The target is a spore coat protein from an Acholeplasmataceae bacterium, possibly just one domain of it.

Target sequence: MNDKELMNDLLATVKFNCDLFLNGTIESSTPDVREAFNASLFESLRIQDEIAKKLSERGWYQINLVEPAKVQQTEKKFANQSFS

The site spanned the N-terminal stretch from Met1 to Leu10 and a second segment from Glu50 to Trp60, both mostly helical. The binder was an antibody Fv, numbered sequentially along each chain. Its residues are labelled heavy or light below.

Starting sequences: VH: EVQLQQSGPELVKPGASVKISCKASGYTFTDYAMNWVKQSPEKSLEWIGEMFPDIRKATYNQNFKAKATLTVDQSSSTAYMQLKSLTSEDSAVYYCARMELVINDRLFLLLSVWGTGTTVTVSS VL: DIQMTQSPASLSASVGATVTITCRTSENIGKSLAWYQQRQGKSPQLLVYAASKLADGVPSRFSGSGSGTQYSLKINSLQSEDVARYYCQHDDSLPFTFGGGTQLEIK

Computed backbone of the complex, before any changes:
């Protein structure tokens, strides 16, 4: 596994863990359990930020961004939807 | 058995260009970034840039953007650095070095294997 | 750019002594620090990474420590083969930068 693949795999794992820990925080009513999930969430966000910085410094974008032209095209499609 | 074999010494005139090679063996060339480092008596060690052979993308130290061009030939597992518009300040030993990514409580990037070095001497 | 201030510039000690080389950084690098050994006429070789982790094959008489902006390389029971120039380098952000080096000699 090359360095780019490894960074992307780690970023995907960390994003998944962010979702998991956020849900755990929201669903917990016990203060100690909620705090444990919240601490894990912030650690995962810290790691995500580090990976994103290293990708950005190199001009690597691990990106699922939709191109602006594709966004505009999609907006036009829904705006033109009619009941004619 | 990882080895980075660099091309031999270069004696060149001011204003000329030189292209240094770094042939990798003992590992999958496209799995690791290749870095280049300048060693001179005046400035010690300076990082020039890194090249990712799988995507042919280089990132440069701003001080070297106008001086160095990094390329690769994937089929021969060889990295290259071209230095242009040479002056006496470019006289140095140049190393290629393989970057390794280590994951712990954060990401660490280390130059785990260094090439044999290429001496460039710029003389009038 | 992160400035790496390495001290001392040169060091002389007897075989069997303990020596310490320091590296101060202009900003917190979060233990993203490596140490290299370069014997005369040779390429640099990785000794320590992540501030304190020994590279494979490095004798246990070498140790690294530090955090934040202060880091050290310690050599216990100095051997004649340890005559070399030592460099610190950070990998916290681009560009990577190196300390000015420390020349170690046996007296």
């Amino acid at each position: 596994m090359n360095d780019k693949e490894l960074m992307n795999d780690l970023l995907a794992t960390v994003k998944f863990n962010c979702d998991l820990f956020l849900n755990g925080t929201i669903e917990s009513s016990t203060p100690d359990v909620r705090e444990a999930f919240n601490a894990s969430l912030f650690e995962s966000l810290r790691i995500q930020d580090e990976i994103a910085k290293k990708l950005s410094e190199r001009g690597w974008y691990q990106i699922n961004l939709v191109e602006p032209a594709k966004v505009q095209q999609t907006e036009k499609k829904f705006a033109n939807q009619s009941f004619s | 058995e990882v080895q980075l074999q660099q091309s031999g010494p270069e004696l060149v005139k001011p204003g000329a260009s030189v292209k240094i090679s770094c042939k990798a063996s003992g590992y999958t060339f496209t799995d690791y970034a290749m870095n280049w480092v300048k060693q001179s008596p005046e400035k010690s060690l300076e990082w020039i840039g890194e090249m990712f052979p799988d995507i042919r993308k280089a990132t440069y130290n701003q001080n070297f953007k106008a001086k160095a061009t990094l390329t690769v030939d994937q089929s021969s597992s060889t990295a290259y650095m071209q230095l242009k518009s040479l002056t006496s300040e470019d006289s140095a030993v140049y190393y290629c070095a393989r970057m390794e990514l280590v994951i712990n409580d954060r990401l660490f990037l280390l130059l785990s294997v260094w090439g044999t070095g290429t001496t460039v001497t710029v003389s009038s | 750019d992160i400035q790496m201030t390495q001290s001392p510039a040169s060091l002389s000690a007897s075989v069997g002594a303990t020596v310490t080389i320091t590296c101060r950084t202009s900003e917190n690098i979060g233990k993203s620090l490596a140490w290299y050994q370069q014997r005369q006429g040779k390429s640099p070789q990785l000794l320590v990474y992540a501030a304190s982790k020994l590279a494979d094959g490095v004798p246990s008489r070498f140790s690294g420590s530090g955090s934040g902006t202060q880091y050290s390389l310690k050599i216990n029971s100095l051997q004649s083969e340890d005559v070399a120039r030592y460099y610190c380098q950070h990998d916290d952000s681009l560009p990577f930068t190196f300390g000015g080096g420390t020349q170690l000699e046996i007296k």

All structures and binding effects were computed, not measured.

## Trial 1: heavy 59 and 105, light 94

The edits were heavy T59I, heavy D105N and light L94H. The starting design had no reliable placement on the target, so the old residues had no assignable contacts. Under these edits, predicted affinity moved downward. The variant could not be placed reliably either, leaving the drop unexplained, and the start remained the working design.

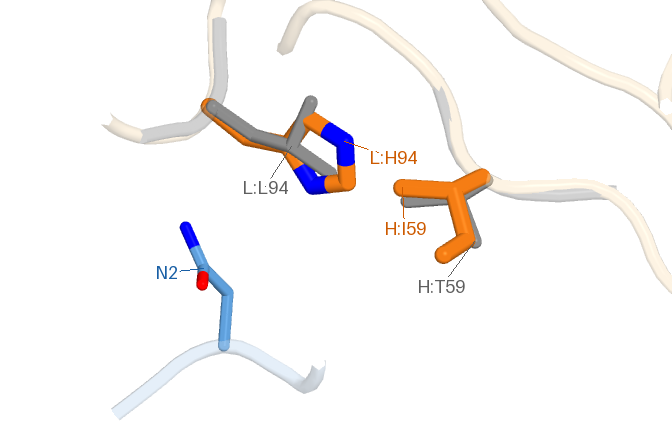
Light L94H and heavy T59I with target Asn2, old binder overlaid on the new pose; old side chains are gray, new ones orange and target residues blue. The close-ups each come from a single predicted structure, whose polar contacts are dashed; only those that persist from model to model count as bonds in the text.

## Trial 2: heavy 31 and 101, light 93

Heavy D31Y exchanged an acid for an aromatic ring, while heavy L101V and light S93A trimmed side chains whose partners were unknown. The combination was flagged as probably looser than the working design and was dropped. No trustworthy pose emerged to show why.

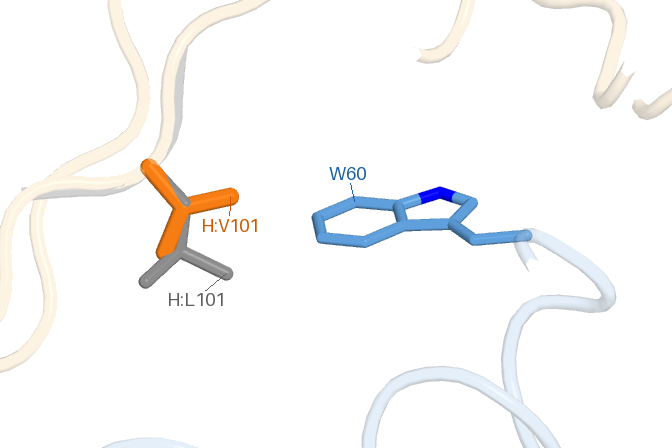
Heavy L101V with target Trp60, old binder overlaid on the new pose.

## Trial 3: heavy 54 and 103, light 93

Heavy D54I, heavy I103G and light S93V altered three CDRs, again without known contacts. The predicted effect on affinity was detrimental. With the pose still uncertain, no single edit could be blamed, and none was kept.

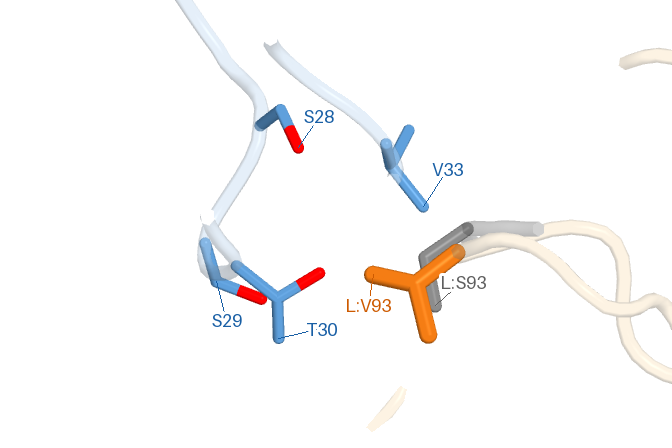
Light S93V with target Ser28, Ser29, Thr30 and Val33, old binder overlaid on the new pose.

## Trial 4: heavy 33, 52 and 101

Heavy A33N and heavy F52W enlarged residues in CDR-H1 and CDR-H2, alongside heavy L101V in CDR-H3. None of the old residues had an established partner. Under this set, modelled affinity hardly moved. Placement remained unresolved, and the working design stood.

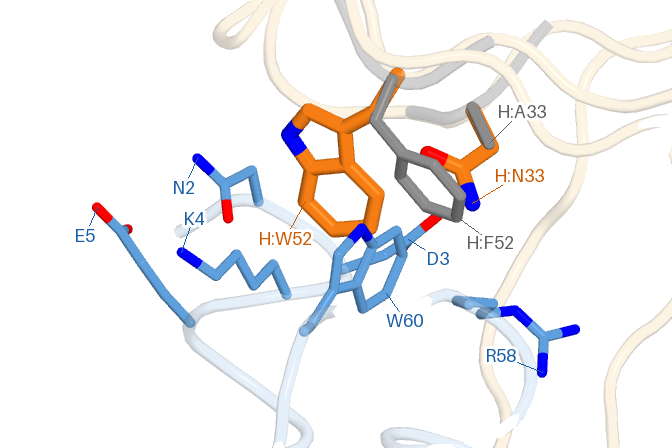
Heavy F52W and A33N with target Asn2, Asp3, Lys4, Glu5, Arg58 and Trp60.

## Trial 5: light 93

Light S93R put a long, positive side chain in CDR-L3, where the serine had no assignable contacts. It was predicted to be about indistinguishable from the working design. The added charge did not settle the pose and was not kept.

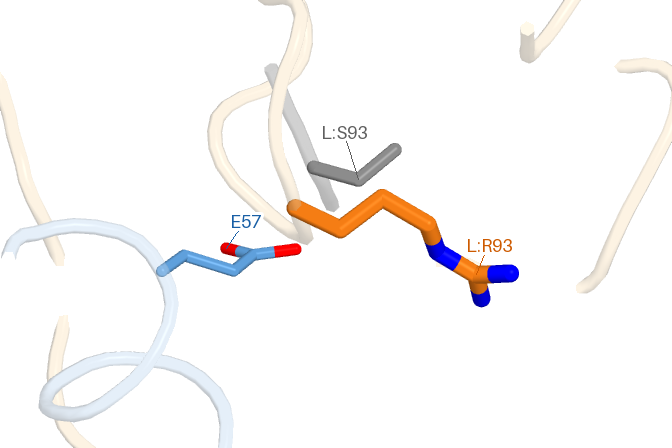
Light S93R with target Glu57.

## Trial 6: heavy 31, 99 and 107

Heavy D31N removed a charge from CDR-H1, while in CDR-H3 heavy M99E added one and heavy L107I shifted a side-chain branch. The old contacts were unknown. The predicted effect on affinity was beneficial, and all three edits entered the working design.

The binder now had a credible pose. Heavy Ile107 nestled against target Leu10, Ile51 and Lys54, and its backbone hydrogen-bonded to target Glu50. Heavy Asn31 rested against target Asn2, while heavy Glu99 sat near target Asp3, a potentially repulsive pairing. Isoleucine plausibly suited the hydrophobic patch, and neutralizing heavy 31 may have helped near the acidic N-terminal stretch, but neither edit was isolated.

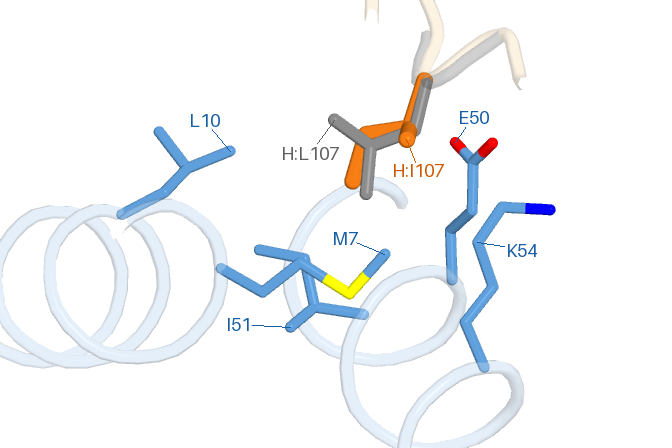
Heavy L107I with target Met7, Leu10, Glu50, Ile51 and Lys54.

## Trial 7: heavy 30

Heavy T30S removed a methyl group from a CDR-H1 residue that only grazed target Asn2. Under this edit, predicted affinity stayed about level. Serine made the same glancing contact, suggesting that the methyl contributed little. Threonine was retained.

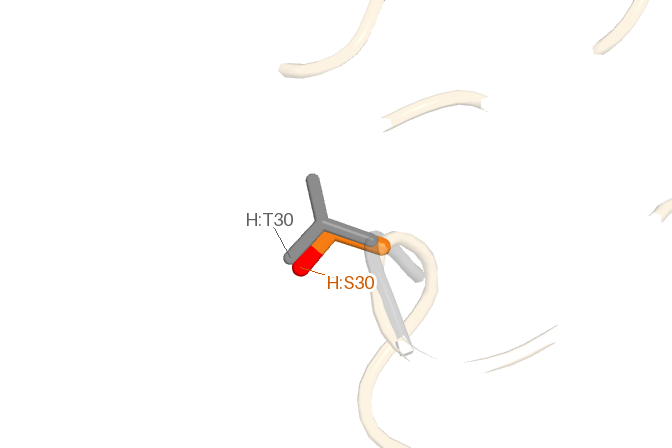
Heavy T30S, with no target residue close enough to draw.

## Trial 8: heavy 31

Heavy N31Q lengthened the amide that lay against target Asn2. The model flagged it as probably no different in affinity from the working design. Glutamine only brushed target Met1, Asn2 and Asp3. Heavy Lys57 also lost its hydrogen bond to the target Gly59 backbone, and heavy Ile107 lost its packing with target Leu10. Those losses apparently cost little, but asparagine stayed.

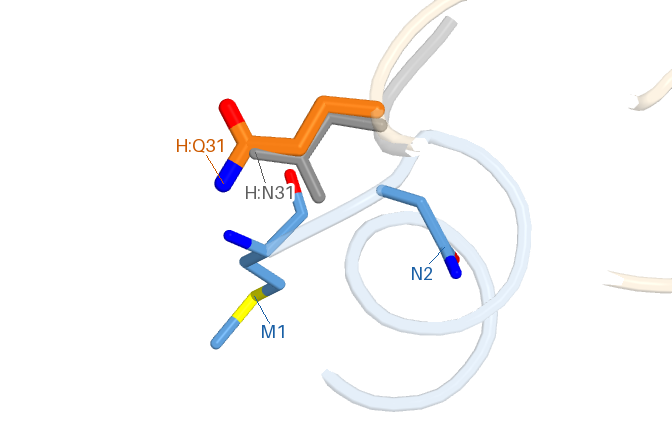
Heavy N31Q with target Met1 and Asn2.

## Trial 9: heavy 101, 106 and 107

Heavy L101F, R106E and I107F all fell in CDR-H3. Heavy Leu101 had packed against target Asp3 and Met7, and heavy Ile107 against target Leu10, Ile51 and Lys54. Heavy Arg106 had formed a salt bridge with target Glu50, though it also lay near the positive target Arg46 and Lys54.

The predicted effect on affinity was severely detrimental, and the edits were discarded. The variant had no dependable pose. The charge reversal would have set one glutamate against another, and two rigid rings may have crowded surfaces that accommodated aliphatic chains. Any or all could have been responsible.

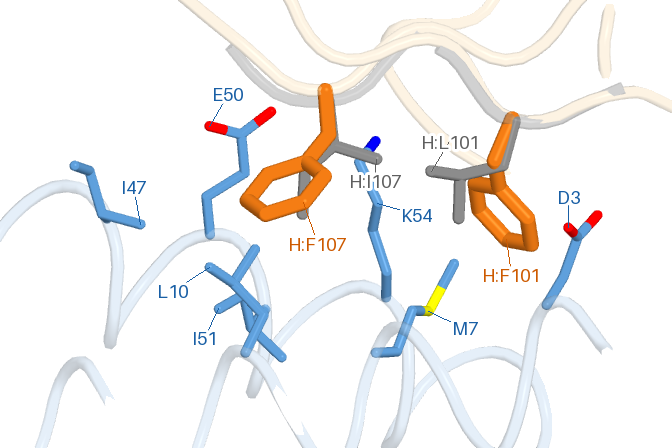
Heavy I107F and L101F overlaid on the earlier pose, with target Asp3, Met7, Leu10, Ile47, Glu50, Ile51 and Lys54.

## Trial 10: heavy 50, 54 and 107

The edits were heavy E50F, D54S and I107L. In CDR-H2, heavy Glu50 had made a salt bridge with target Arg58, and heavy Asp54 a hydrogen bond to target Asn2. Heavy Ile107, here reverted to leucine, had covered the patch around target Ile51.

Under these edits, computed affinity fell sharply, and the working design stood. The pose became unreliable again. Phenylalanine cannot form a salt bridge, making heavy E50F a plausible cause, but the shorter serine or differently branched leucine could also have mattered.

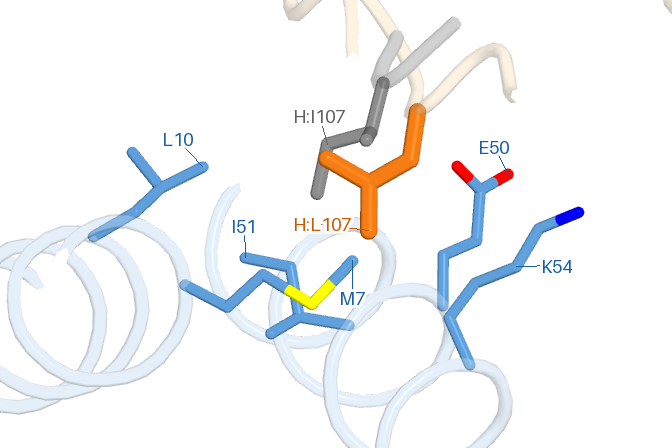
Heavy I107L with target Met7, Leu10, Glu50, Ile51 and Lys54.

## Trial 11: light 93

Light S93N replaced a serine that skimmed target Lys53 and Glu57. It was predicted to bind about as tightly as the working design and was not kept. Asparagine made the same marginal contacts, while heavy Asn31 lost its packing with target Asn2. Together with the arginine result, this suggested a tolerant position at the interface edge.

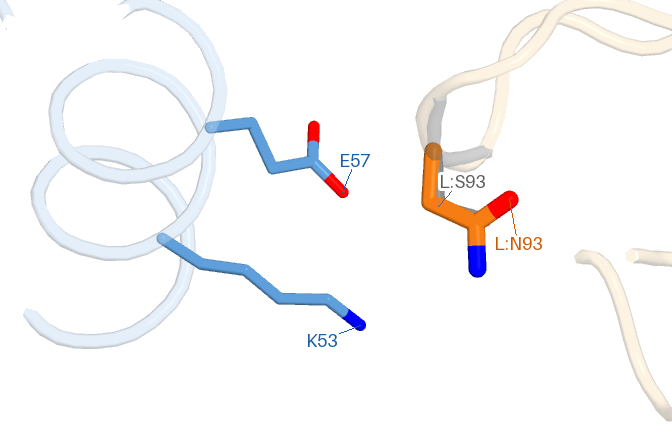
Light S93N with target Lys53 and Glu57.

## Trial 12: heavy 52

Heavy F52M substituted a flexible chain for the CDR-H2 ring that leaned on target Arg58 and Trp60. The predicted effect on affinity was strongly beneficial, and the edit joined the working design.

Methionine kept the contact with target Trp60 and exchanged target Arg58 for Asn2 and Lys4. Around it, heavy Ala33 packed against target Trp60, heavy Asp54 gained a salt bridge with target Lys4, and heavy Asn31 formed a backbone-to-backbone hydrogen bond with target Asp3. Heavy Glu99 no longer sat close to that aspartate. Two hydrogen bonds were lost, from heavy Lys57 to the target Gly59 backbone and from the heavy Asp105 backbone to target Arg46.

As a lone edit, this one earned the credit. The slimmer side chain probably let CDR-H1 and CDR-H2 settle closer to the target's N-terminus. That would also fit the lack of gain with tryptophan in trial 4, although other edits accompanied it.

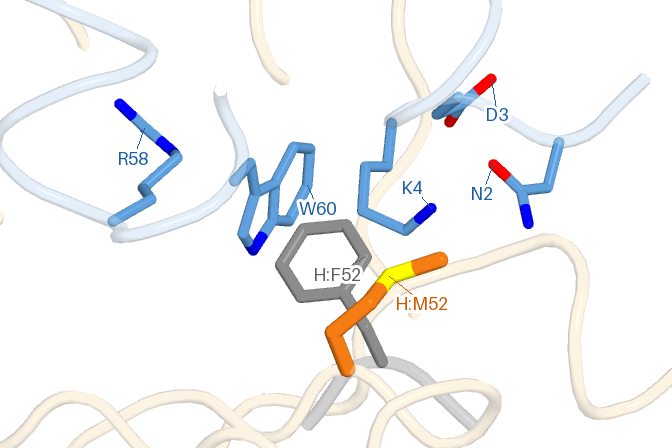
Heavy F52M with target Asn2, Asp3, Lys4, Arg58 and Trp60.

## Trial 13: heavy 30, 54 and 59

The edits were heavy T30S, D54H and T59H. Heavy Thr30 had grazed target Asn2. Heavy Asp54 had bonded to target Asn2 and Lys4, despite the nearby target Glu5, and heavy Thr59 had hydrogen-bonded to the target Arg58 backbone.

Under this combination, predicted affinity dropped steeply, and it was set aside. No reliable pose remained. Since heavy T30S alone had been neutral earlier, the histidines were the likelier cause, perhaps by disrupting the salt bridge and short-range hydrogen bonds.

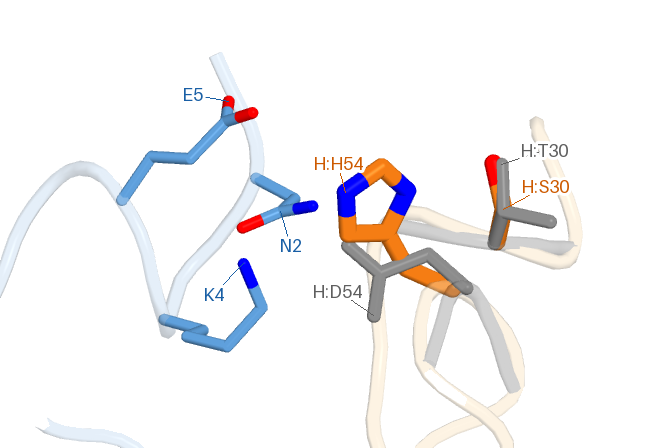
Heavy D54H and T30S overlaid on the earlier pose, with target Asn2, Lys4 and Glu5.

## Trial 14: heavy 103

Heavy I103L reshaped a CDR-H3 side chain that lay against target Leu6 and Leu10. It was flagged as probably equivalent in affinity to the working design. Leucine packed only against target Leu10, suggesting that the other contact was dispensable. Isoleucine stayed.

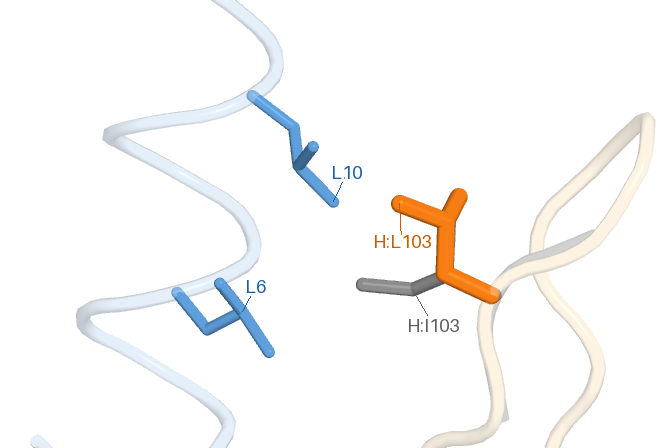
Heavy I103L with target Leu6 and Leu10.

## Trial 15: heavy 32 and 100, light 92

The edits were heavy Y32G, heavy E100S and light D92Y. Heavy Tyr32 had packed against target Asp3, which heavy Glu100 only brushed, and the light Asp92 backbone had hydrogen-bonded to target Lys54. The predicted effect on affinity was beneficial, and all three were carried forward.

Heavy Gly32 and Ser100 made only faint contact with target Asp3, and light Tyr92 preserved the backbone bond. The heavy Thr30 backbone gained a hydrogen bond to target Asn2, while heavy Asn31 stopped packing there. Removing bulk and negative charge near target Asp3 may have eased the fit, but the contacts did not single out any edit.

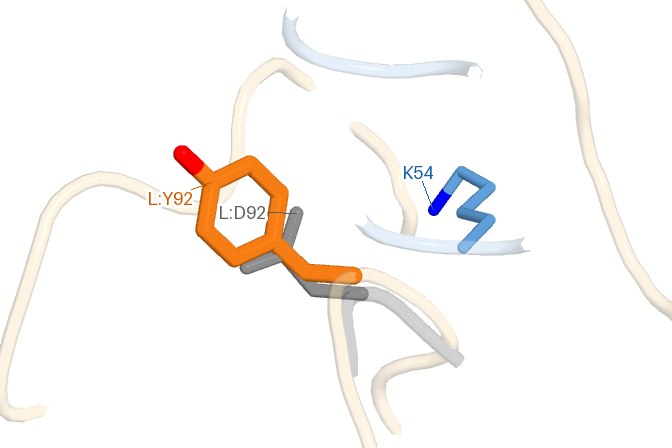
Light D92Y with target Lys54.

## The resulting design

The best design came from trial 15 and carried heavy D31N, Y32G, F52M, M99E, E100S and L107I, plus light D92Y. It was predicted to bind far better than the start, with moderate confidence in the modelled interface.

Final sequences: VH: EVQLQQSGPELVKPGASVKISCKASGYTFTNGAMNWVKQSPEKSLEWIGEMMPDIRKATYNQNFKAKATLTVDQSSSTAYMQLKSLTSEDSAVYYCARESLVINDRIFLLLSVWGTGTTVTVSS VL: DIQMTQSPASLSASVGATVTITCRTSENIGKSLAWYQQRQGKSPQLLVYAASKLADGVPSRFSGSGSGTQYSLKINSLQSEDVARYYCQHDYSLPFTFGGGTQLEIK

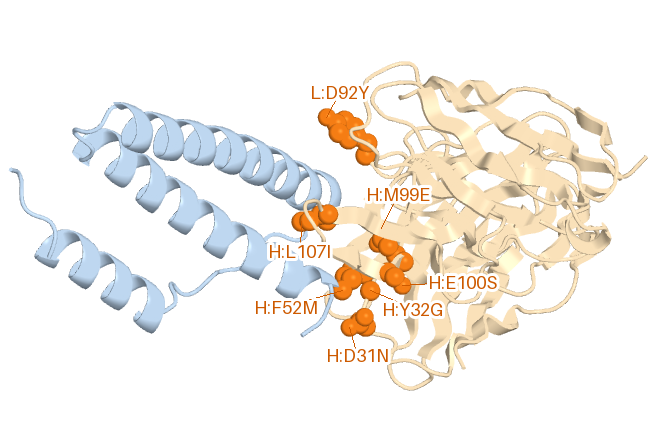
The final complex, with the target pale blue, the binder pale orange and side chains that differ from the start as orange spheres.

The predictions favored aliphatic side chains on the target's hydrophobic helical surface: heavy Leu101 against target Leu6 and Met7, isoleucine or leucine at heavy 103 against target Leu10, and heavy Ile107 against target Leu10, Ile51 and Lys54. Beside target Trp60 and Asn2, flexible methionine at heavy 52 was the clearest single preference, with heavy Ala33 packing nearby.

The favored design also paired heavy Glu50 with target Arg58, heavy Asp54 with target Lys4, and heavy Arg106 with target Glu50. Heavy Thr59 bonded to the target Arg58 backbone, and light Leu94 lay against target Glu57 and Arg58. Backbone hydrogen bonds from heavy 30, 31 and 101 and light 91, 92 and 94 held target Asn2, Asp3, Lys54 and Glu57, so loop shape probably mattered there. Heavy 30 and light 93 tolerated the lone substitutions tried.

The predictions argued against phenylalanine at heavy 52 and, less firmly because those edits came in groups, against rings at heavy 59, 101 and 107 or removing the charges that formed the three salt bridges.